Mutating a nanobody against a Bacteroidota DUF6922 protein

The target is a DUF6922 domain-containing protein from Bacteroidota, possibly just one domain of it: MFWDQRYDDIDWTNGYRSIIARVIERGNQEDWEEMLHFYGRPKVVNALKNEIKYLPDYAIEDVCSYFNLRKEQLLCYNRKQLRKGHWI

The starting nanobody, numbered sequentially along the chain: QVQLQESGGGLVQPGGSLRLSCAASGSVSSKNTMGWYRQTPGNQRELVATITSSRRTDYADSLKGRFTISRENAENTVYLQMNSLKPEDTAIYYCKYWHKERGSRLQFYWGQGTQVTVSS

Predicted structure:
């Protein structure tokens, strides 16, 4: 659904971080499958670990379950912990 | 709500083959992803392969094309054919099941694991 109608105008190569985050936050099984097919699991996992700066807490739990990751491996989680401790 | 039963593990000599099976039962969604992970002592579980209900496959880059994942959707069963086995393939192999609905949290389940030992 997302892939056919709204994503035709997006730069899939340069906009991939936002697309991945949106699929994780709002996508169903088919959206996740298309994301993984288009980008490949290594690129998606690398984006989660090193590039995506924000996900809501529920999405962090979902990606950790889906990819079998610990939340401490994710950039967005580590940024949340630093913000809590640093910005008291 | 989903139960996974692995089978097919065992002891095999280097160069041999094994076929692992994992049958899903219970409230199995018509659209899901199933796959295999493996774990050696002291390490995290690592991906081996996944397959979607539409039979799209994904393999860990570290595998040299020796493993093939397949599935029989009518039986909710996935298979891992492992050929040219090496001692480094010795591990517990776990089946995993995944399903995501829009508006709901991710559902996932692990099997109990089956031991594969490759030794002369």
């Amino acid at each position: 659904m997302f892939w056919d109608q709204r994503y035709d105008d997006i730069d899939w190569t340069n906009g991939y971080r936002s697309i991945i985050a949106r699929v994780i936050e709002r996508g169903n099984q088919e959206d996740w499958e298309e994301m993984l097919h288009f980008y490949g699991r290594p690129k998606v996992v690398n984006a989660l670990k090193n590039e995506i700066k924000y996900l809501p807490d529920y999405a962090i739990e979902d990606v950790c379950s889906y990819f079998n990751l610990r939340k401490e491996q994710l950039l967005c989680y580590n940024r949340k912990q630093l913000r809590k401790g640093h910005w008291i | 709500q989903v139960q996974l039963q692995e089978s097919g593990g065992g002891l095999v000599q280097p160069g041999g083959s094994l076929r692992l099976s994992c049958a899903a039962s219970g409230s199995v969604s018509s659209k899901n992803t199933m796959g295999w992970y493996r774990q050696t002592p002291g390490n995290q579980r690592e991906l081996v392969a996944t397959i979607t209900s539409s039979r799209r496959t994904d393999y860990a880059d570290s595998l040299k094309g020796r493993f093939t994942i397949s599935r029989e959707n009518a039986e909710n069963t996935v298979y891992l054919q492992m050929n040219s086995l090496k001692p480094e393939d010795t591990a517990i192999y776990y089946c995993k099941y995944w399903h995501k609905e829009r508006g709901s949290r991710l559902q996932f389940y692990w099997g109990q694991g089956t031991q594969v030992t490759v030794s002369s």

None of these binders has been made or tested, and all structures and binding effects are predictions.

The first mutant combines T to R at position 33 in CDR1 with R to K at position 102 in CDR3, and computed binding goes down. The binder's T33 hydrogen-bonds to target Q29, while its R102 bonds to the backbone of target R26, rests against N28 and forms a salt bridge with D31. Neither replacement keeps a steady contact. Lysine retains the charge but lacks arginine's broad hydrogen-bonding head, which may matter, though either mutation could be responsible.

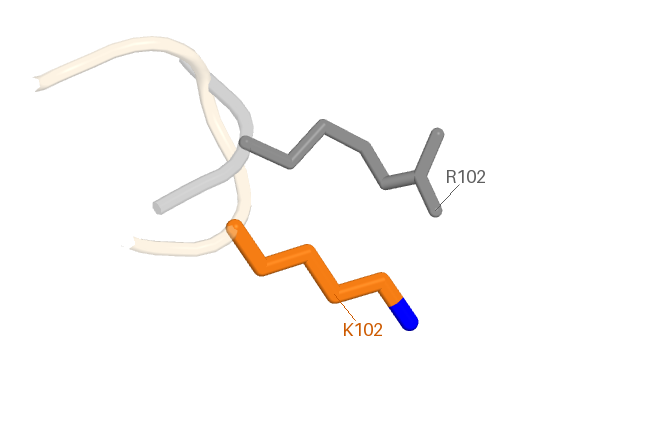
R102K, with the old binder overlaid on the new pose and no target residue near enough to draw; close-ups show the old side chain in gray, the new one in orange and target residues in blue. Here and below, any dashes link polar atoms that lie close in one sampled model; the text follows the consensus of the predictions, so the two can differ.

With T to P at position 33 of the starting design, predicted binding is much weaker. Proline has neither a hydroxyl to bond with target Q29 nor a backbone NH, and it may distort CDR1. The complex cannot be modelled with confidence, so the cause is uncertain.

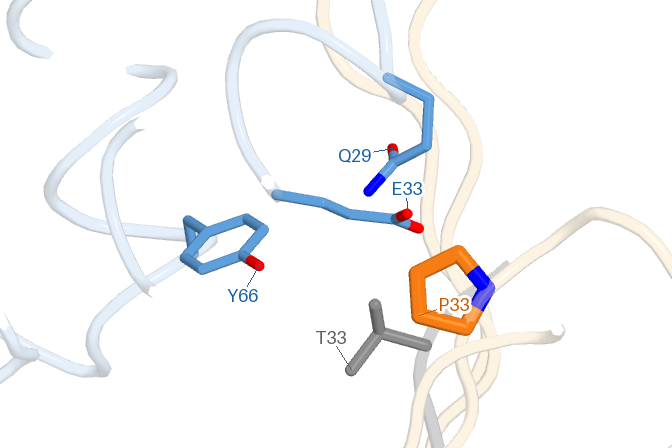
T33P with target Q29, E33 and Y66.

Pairing T to I at position 52 with R to K at position 56, both in CDR2, lowers predicted affinity. Isoleucine lies against target E33 just as threonine does. Lysine, however, keeps neither R56's salt bridge to target E34 nor its packing on H37, and the binder's R102 slips off target N28. Position 56 is the likelier cause, but it is not isolated here.

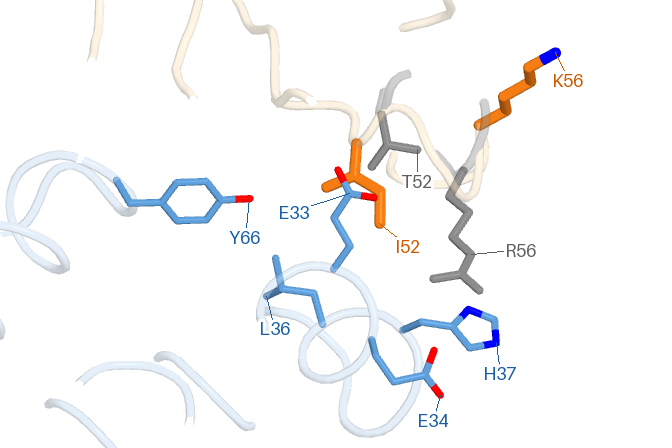
T52I and R56K with target E33, E34, L36, H37 and Y66.

Changing W to F at position 98 in CDR3 improves the modelled interface. Both rings pack against target Y66, so the contacts do not explain the gain, although the smaller ring may fit more easily. This mutant becomes the best design so far.

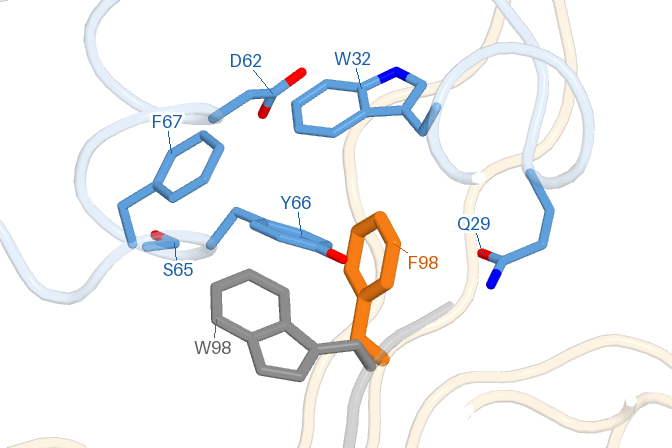
W98F with target Q29, W32, D62, S65, Y66 and F67.

When R goes to F at position 102, computed binding goes down. Phenylalanine leans on target R26 but gives up the hydrogen bond to its backbone, the contact with N28 and the salt bridge to D31. This site seems to reward arginine's polar interactions more than a hydrophobic ring, and R102 stays.

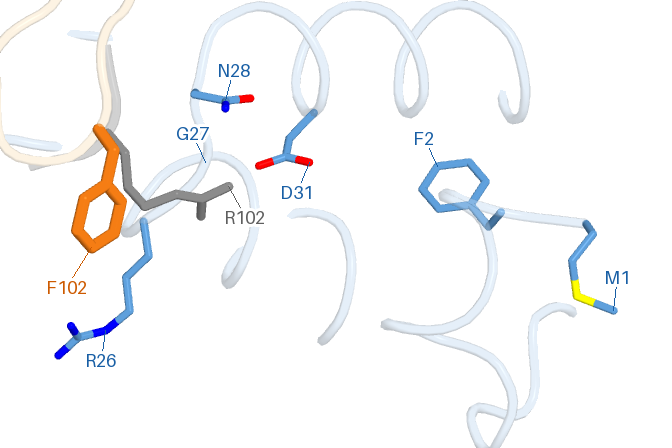
R102F with target M1, F2, R26, G27, N28 and D31.

R to I at position 56 leaves predicted binding about the same. The salt bridge to target E34 disappears, while isoleucine touches L36 as well as H37. Elsewhere, binder T33 gains contacts with target Y66 and binder K96 loses its bond to the S65 backbone. New packing may offset the lost bonds, which suggests the salt bridge is replaceable. The mutation is not kept.

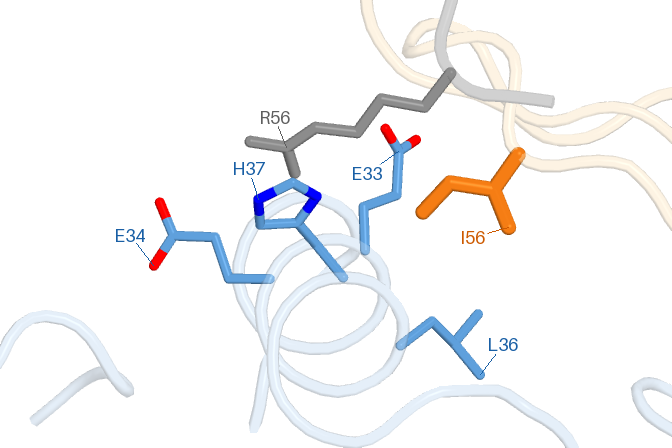
R56I with target E33, E34, L36 and H37.

A mutant with D to S at position 58 in CDR2 is expected to be a weaker binder. Aspartate packs against target R41 and forms a salt bridge with it, whereas the short, neutral serine finds no lasting partner. The binder's framework Y37 also loses target N68. The missing charge pair is the simplest explanation.

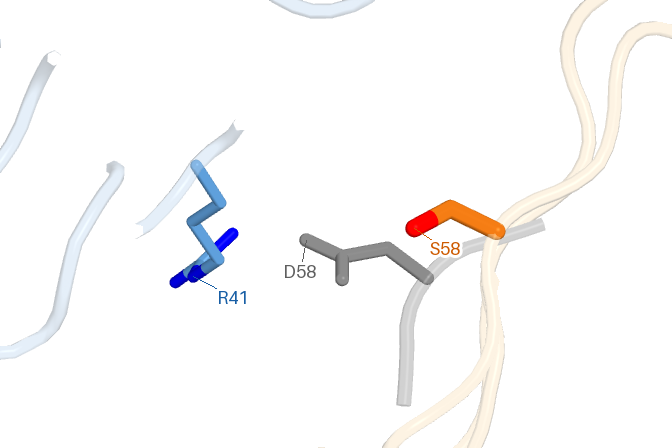
D58S with target R41.

With R to Y at position 56, predicted affinity is higher. In place of arginine's salt bridge to target E34, tyrosine spreads across L36, H37, G40 and R41 and hydrogen-bonds to the R41 backbone. Binder S54 gains a backbone bond to target E33, and binder T33 engages Y66, though a few contacts elsewhere go. A broad ring with a polar tip appears to suit this patch. Y56 joins F98 in the best design so far.

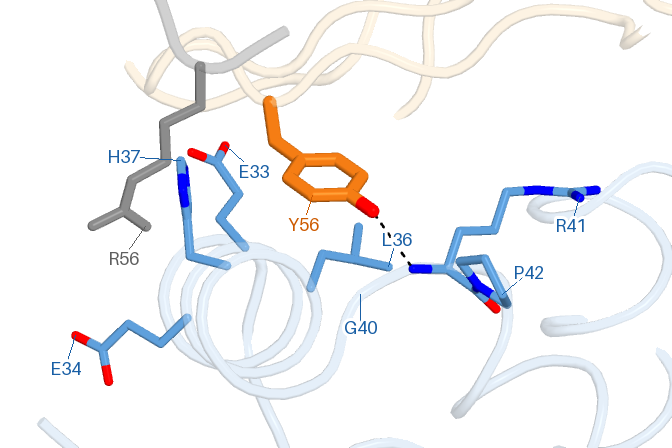
R56Y with target E33, E34, L36, H37, G40, R41 and P42.

Going from Y to F at position 56 makes the modelled interface deteriorate sharply. Only a hydroxyl is removed, yet the ring loses target G40 and R41, backbone bond included, and keeps just L36 and H37. Nearby, binder S54 loses hydrogen bonds to target E33 and H37. The hydroxyl probably anchors the ring and helps seat the surrounding loop.

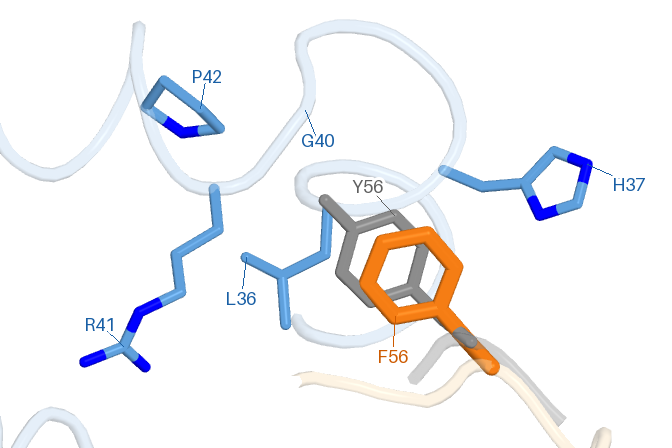
Y56F with target L36, H37, G40, R41 and P42.

For D to V at position 58 together with K to L at position 96 in CDR3, computed binding goes down a long way. Valine still touches target R41 but cannot form the salt bridge. K96 hydrogen-bonds to both the backbone and side chain of target S65, while leucine holds no steady contact. Binder S54 loses bonds too. Two polar links vanish at once, so their shares cannot be separated.

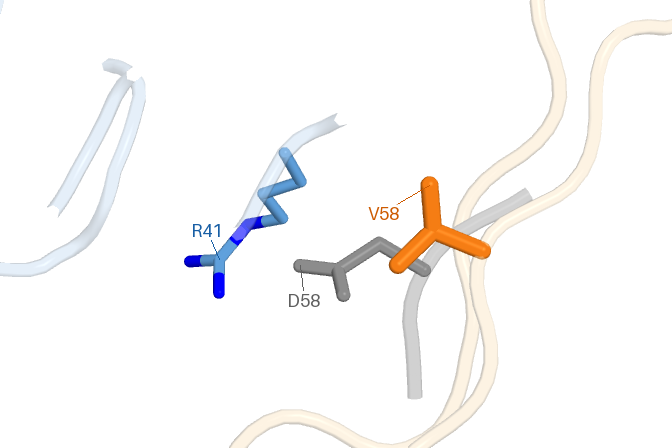
D58V with target R41.

After T to Y at position 33, predicted affinity is far lower. In the best design so far, this threonine hydrogen-bonds to target Q29 and Y66 and also packs against Y66. Tyrosine may be too large for that space, but no reliable binding arrangement emerges to confirm it.

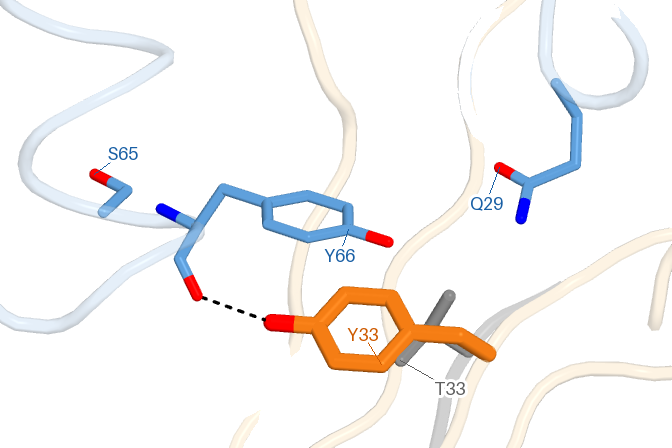
T33Y with target Q29, S65 and Y66.

T to I at position 33 plus F to A at position 108 in CDR3 gives a mutant expected to be a much weaker binder. Isoleucine is branched like threonine and packs against target E33 and Y66, but it cannot make the hydrogen bonds to Q29 and Y66. Alanine only grazes target S65, where phenylalanine lies against it. Binder S54 also lets go of target E33. Either mutation, or both, could explain the drop.

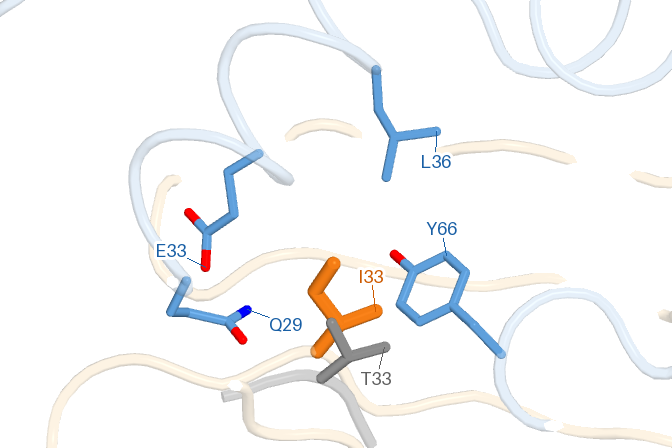
T33I with target Q29, E33, L36 and Y66.

S to P at position 54 in CDR2 makes predicted binding much weaker. Serine bonds to target E33 and H37 through both its backbone and its side chain, and proline keeps none of this. The binder's Y56 also comes away from target L36 and G40. Together with the phenylalanine result at 56, this suggests that the two binder positions support each other.

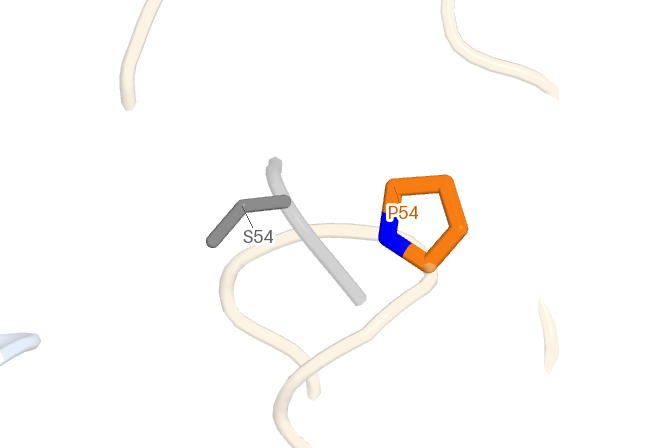
S54P, with the old binder overlaid on the new pose and no target residue near enough to draw.

Combining F to M at position 98 with F to Y at position 108 makes computed binding go up. Methionine keeps the packing on target Y66 but drops phenylalanine's contact with S65, and tyrosine rests on S65 as its predecessor does. Binder L106 gains a contact with S65, while R102 loses target N28. A flexible methionine might let these residues settle better, but the contacts offer no clear explanation and neither mutation can take the credit alone. Both are carried into the best design so far.

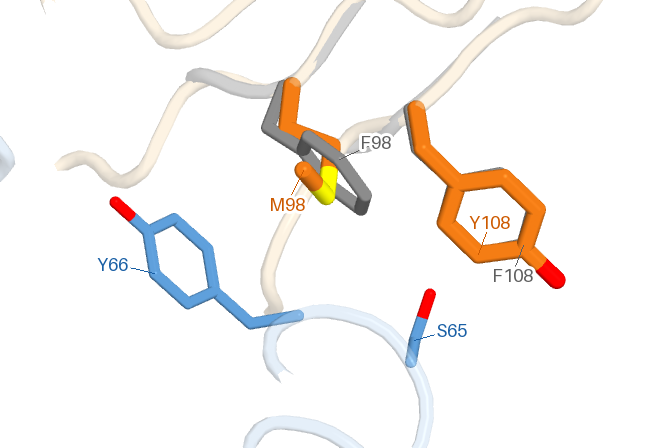
F98M and F108Y with target S65 and Y66.

On changing K to H at position 100 in CDR3, the modelled interface deteriorates. Histidine preserves the backbone bonds to target Q29 and the packing on W32, and it adds a bond to the G27 backbone, but it loses N28. Lysine's long, charged side chain may fit better here, though such similar contacts leave the reason unclear.

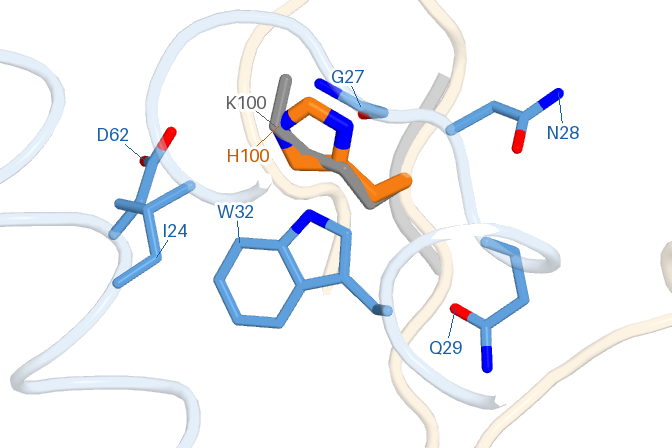
K100H with target I24, G27, N28, Q29, W32 and D62.

E to R at position 101 in CDR3 leaves predicted affinity essentially unchanged. Both side chains only brush target G27 and N28, which probably explains why the charge reversal is tolerated. A new salt bridge from binder K100 to target D62 brings no net benefit, and E101 stays.

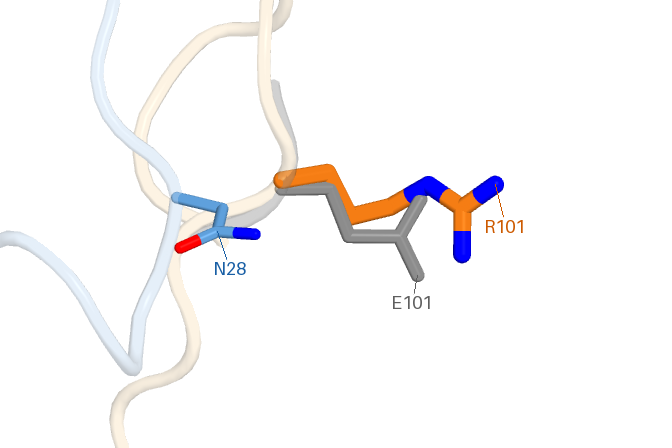
E101R with target N28.

With Y to W at position 56 and D to Q at position 58, predicted binding is far weaker. Tryptophan hardly reaches target L36 and loses tyrosine's other contacts, including the bond to the R41 backbone. Glutamine touches R41 without a salt bridge, and binder S54 again loses hydrogen bonds. Both polar links to R41 are gone, though the damage cannot be assigned to one mutation.

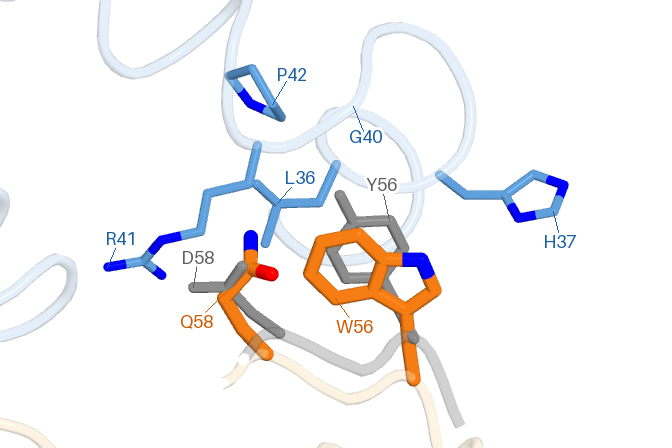
Y56W and D58Q with target L36, H37, G40, R41 and P42.

The best design overall carries R to Y at position 56, W to M at position 98 (by way of F) and F to Y at position 108. It has a confidently modelled interface and is expected to be a much stronger binder than the starting nanobody.

Its sequence is: QVQLQESGGGLVQPGGSLRLSCAASGSVSSKNTMGWYRQTPGNQRELVATITSSRYTDYADSLKGRFTISRENAENTVYLQMNSLKPEDTAIYYCKYMHKERGSRLQYYWGQGTQVTVSS

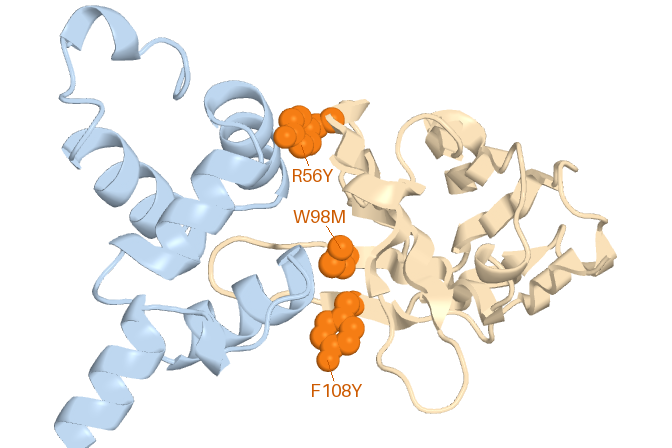
The whole final complex, with the target in pale blue, the binder in pale orange and side chains that differ from the start as orange spheres.

Against this target, the predictions favor a precise polar fit from CDR2: serine at binder position 54 for target E33 and H37, tyrosine at 56 to cover the surface from L36 to R41 and bond to the R41 backbone, and aspartate at 58 to pair with R41's charge. In CDR1 they favor the small, hydroxyl-bearing T33 for target Q29 and Y66.

In CDR3, the favored residues are lysine at 100 beside target N28 and W32, and arginine at 102 for target D31 and the R26 backbone. Methionine at 98 with tyrosine at 108 is the best pairing tried against target Y66 and S65. Binder K96 bonds to S65, R105 pairs with target D62 and L106 packs alongside, but none of the three is mutated on its own. Position 101 appears tolerant.

The predictions argue against proline at binder positions 33 or 54, bulk at 33, removing the hydroxyl from Y56, neutralizing D58, and trading R102 or K100 for a ring.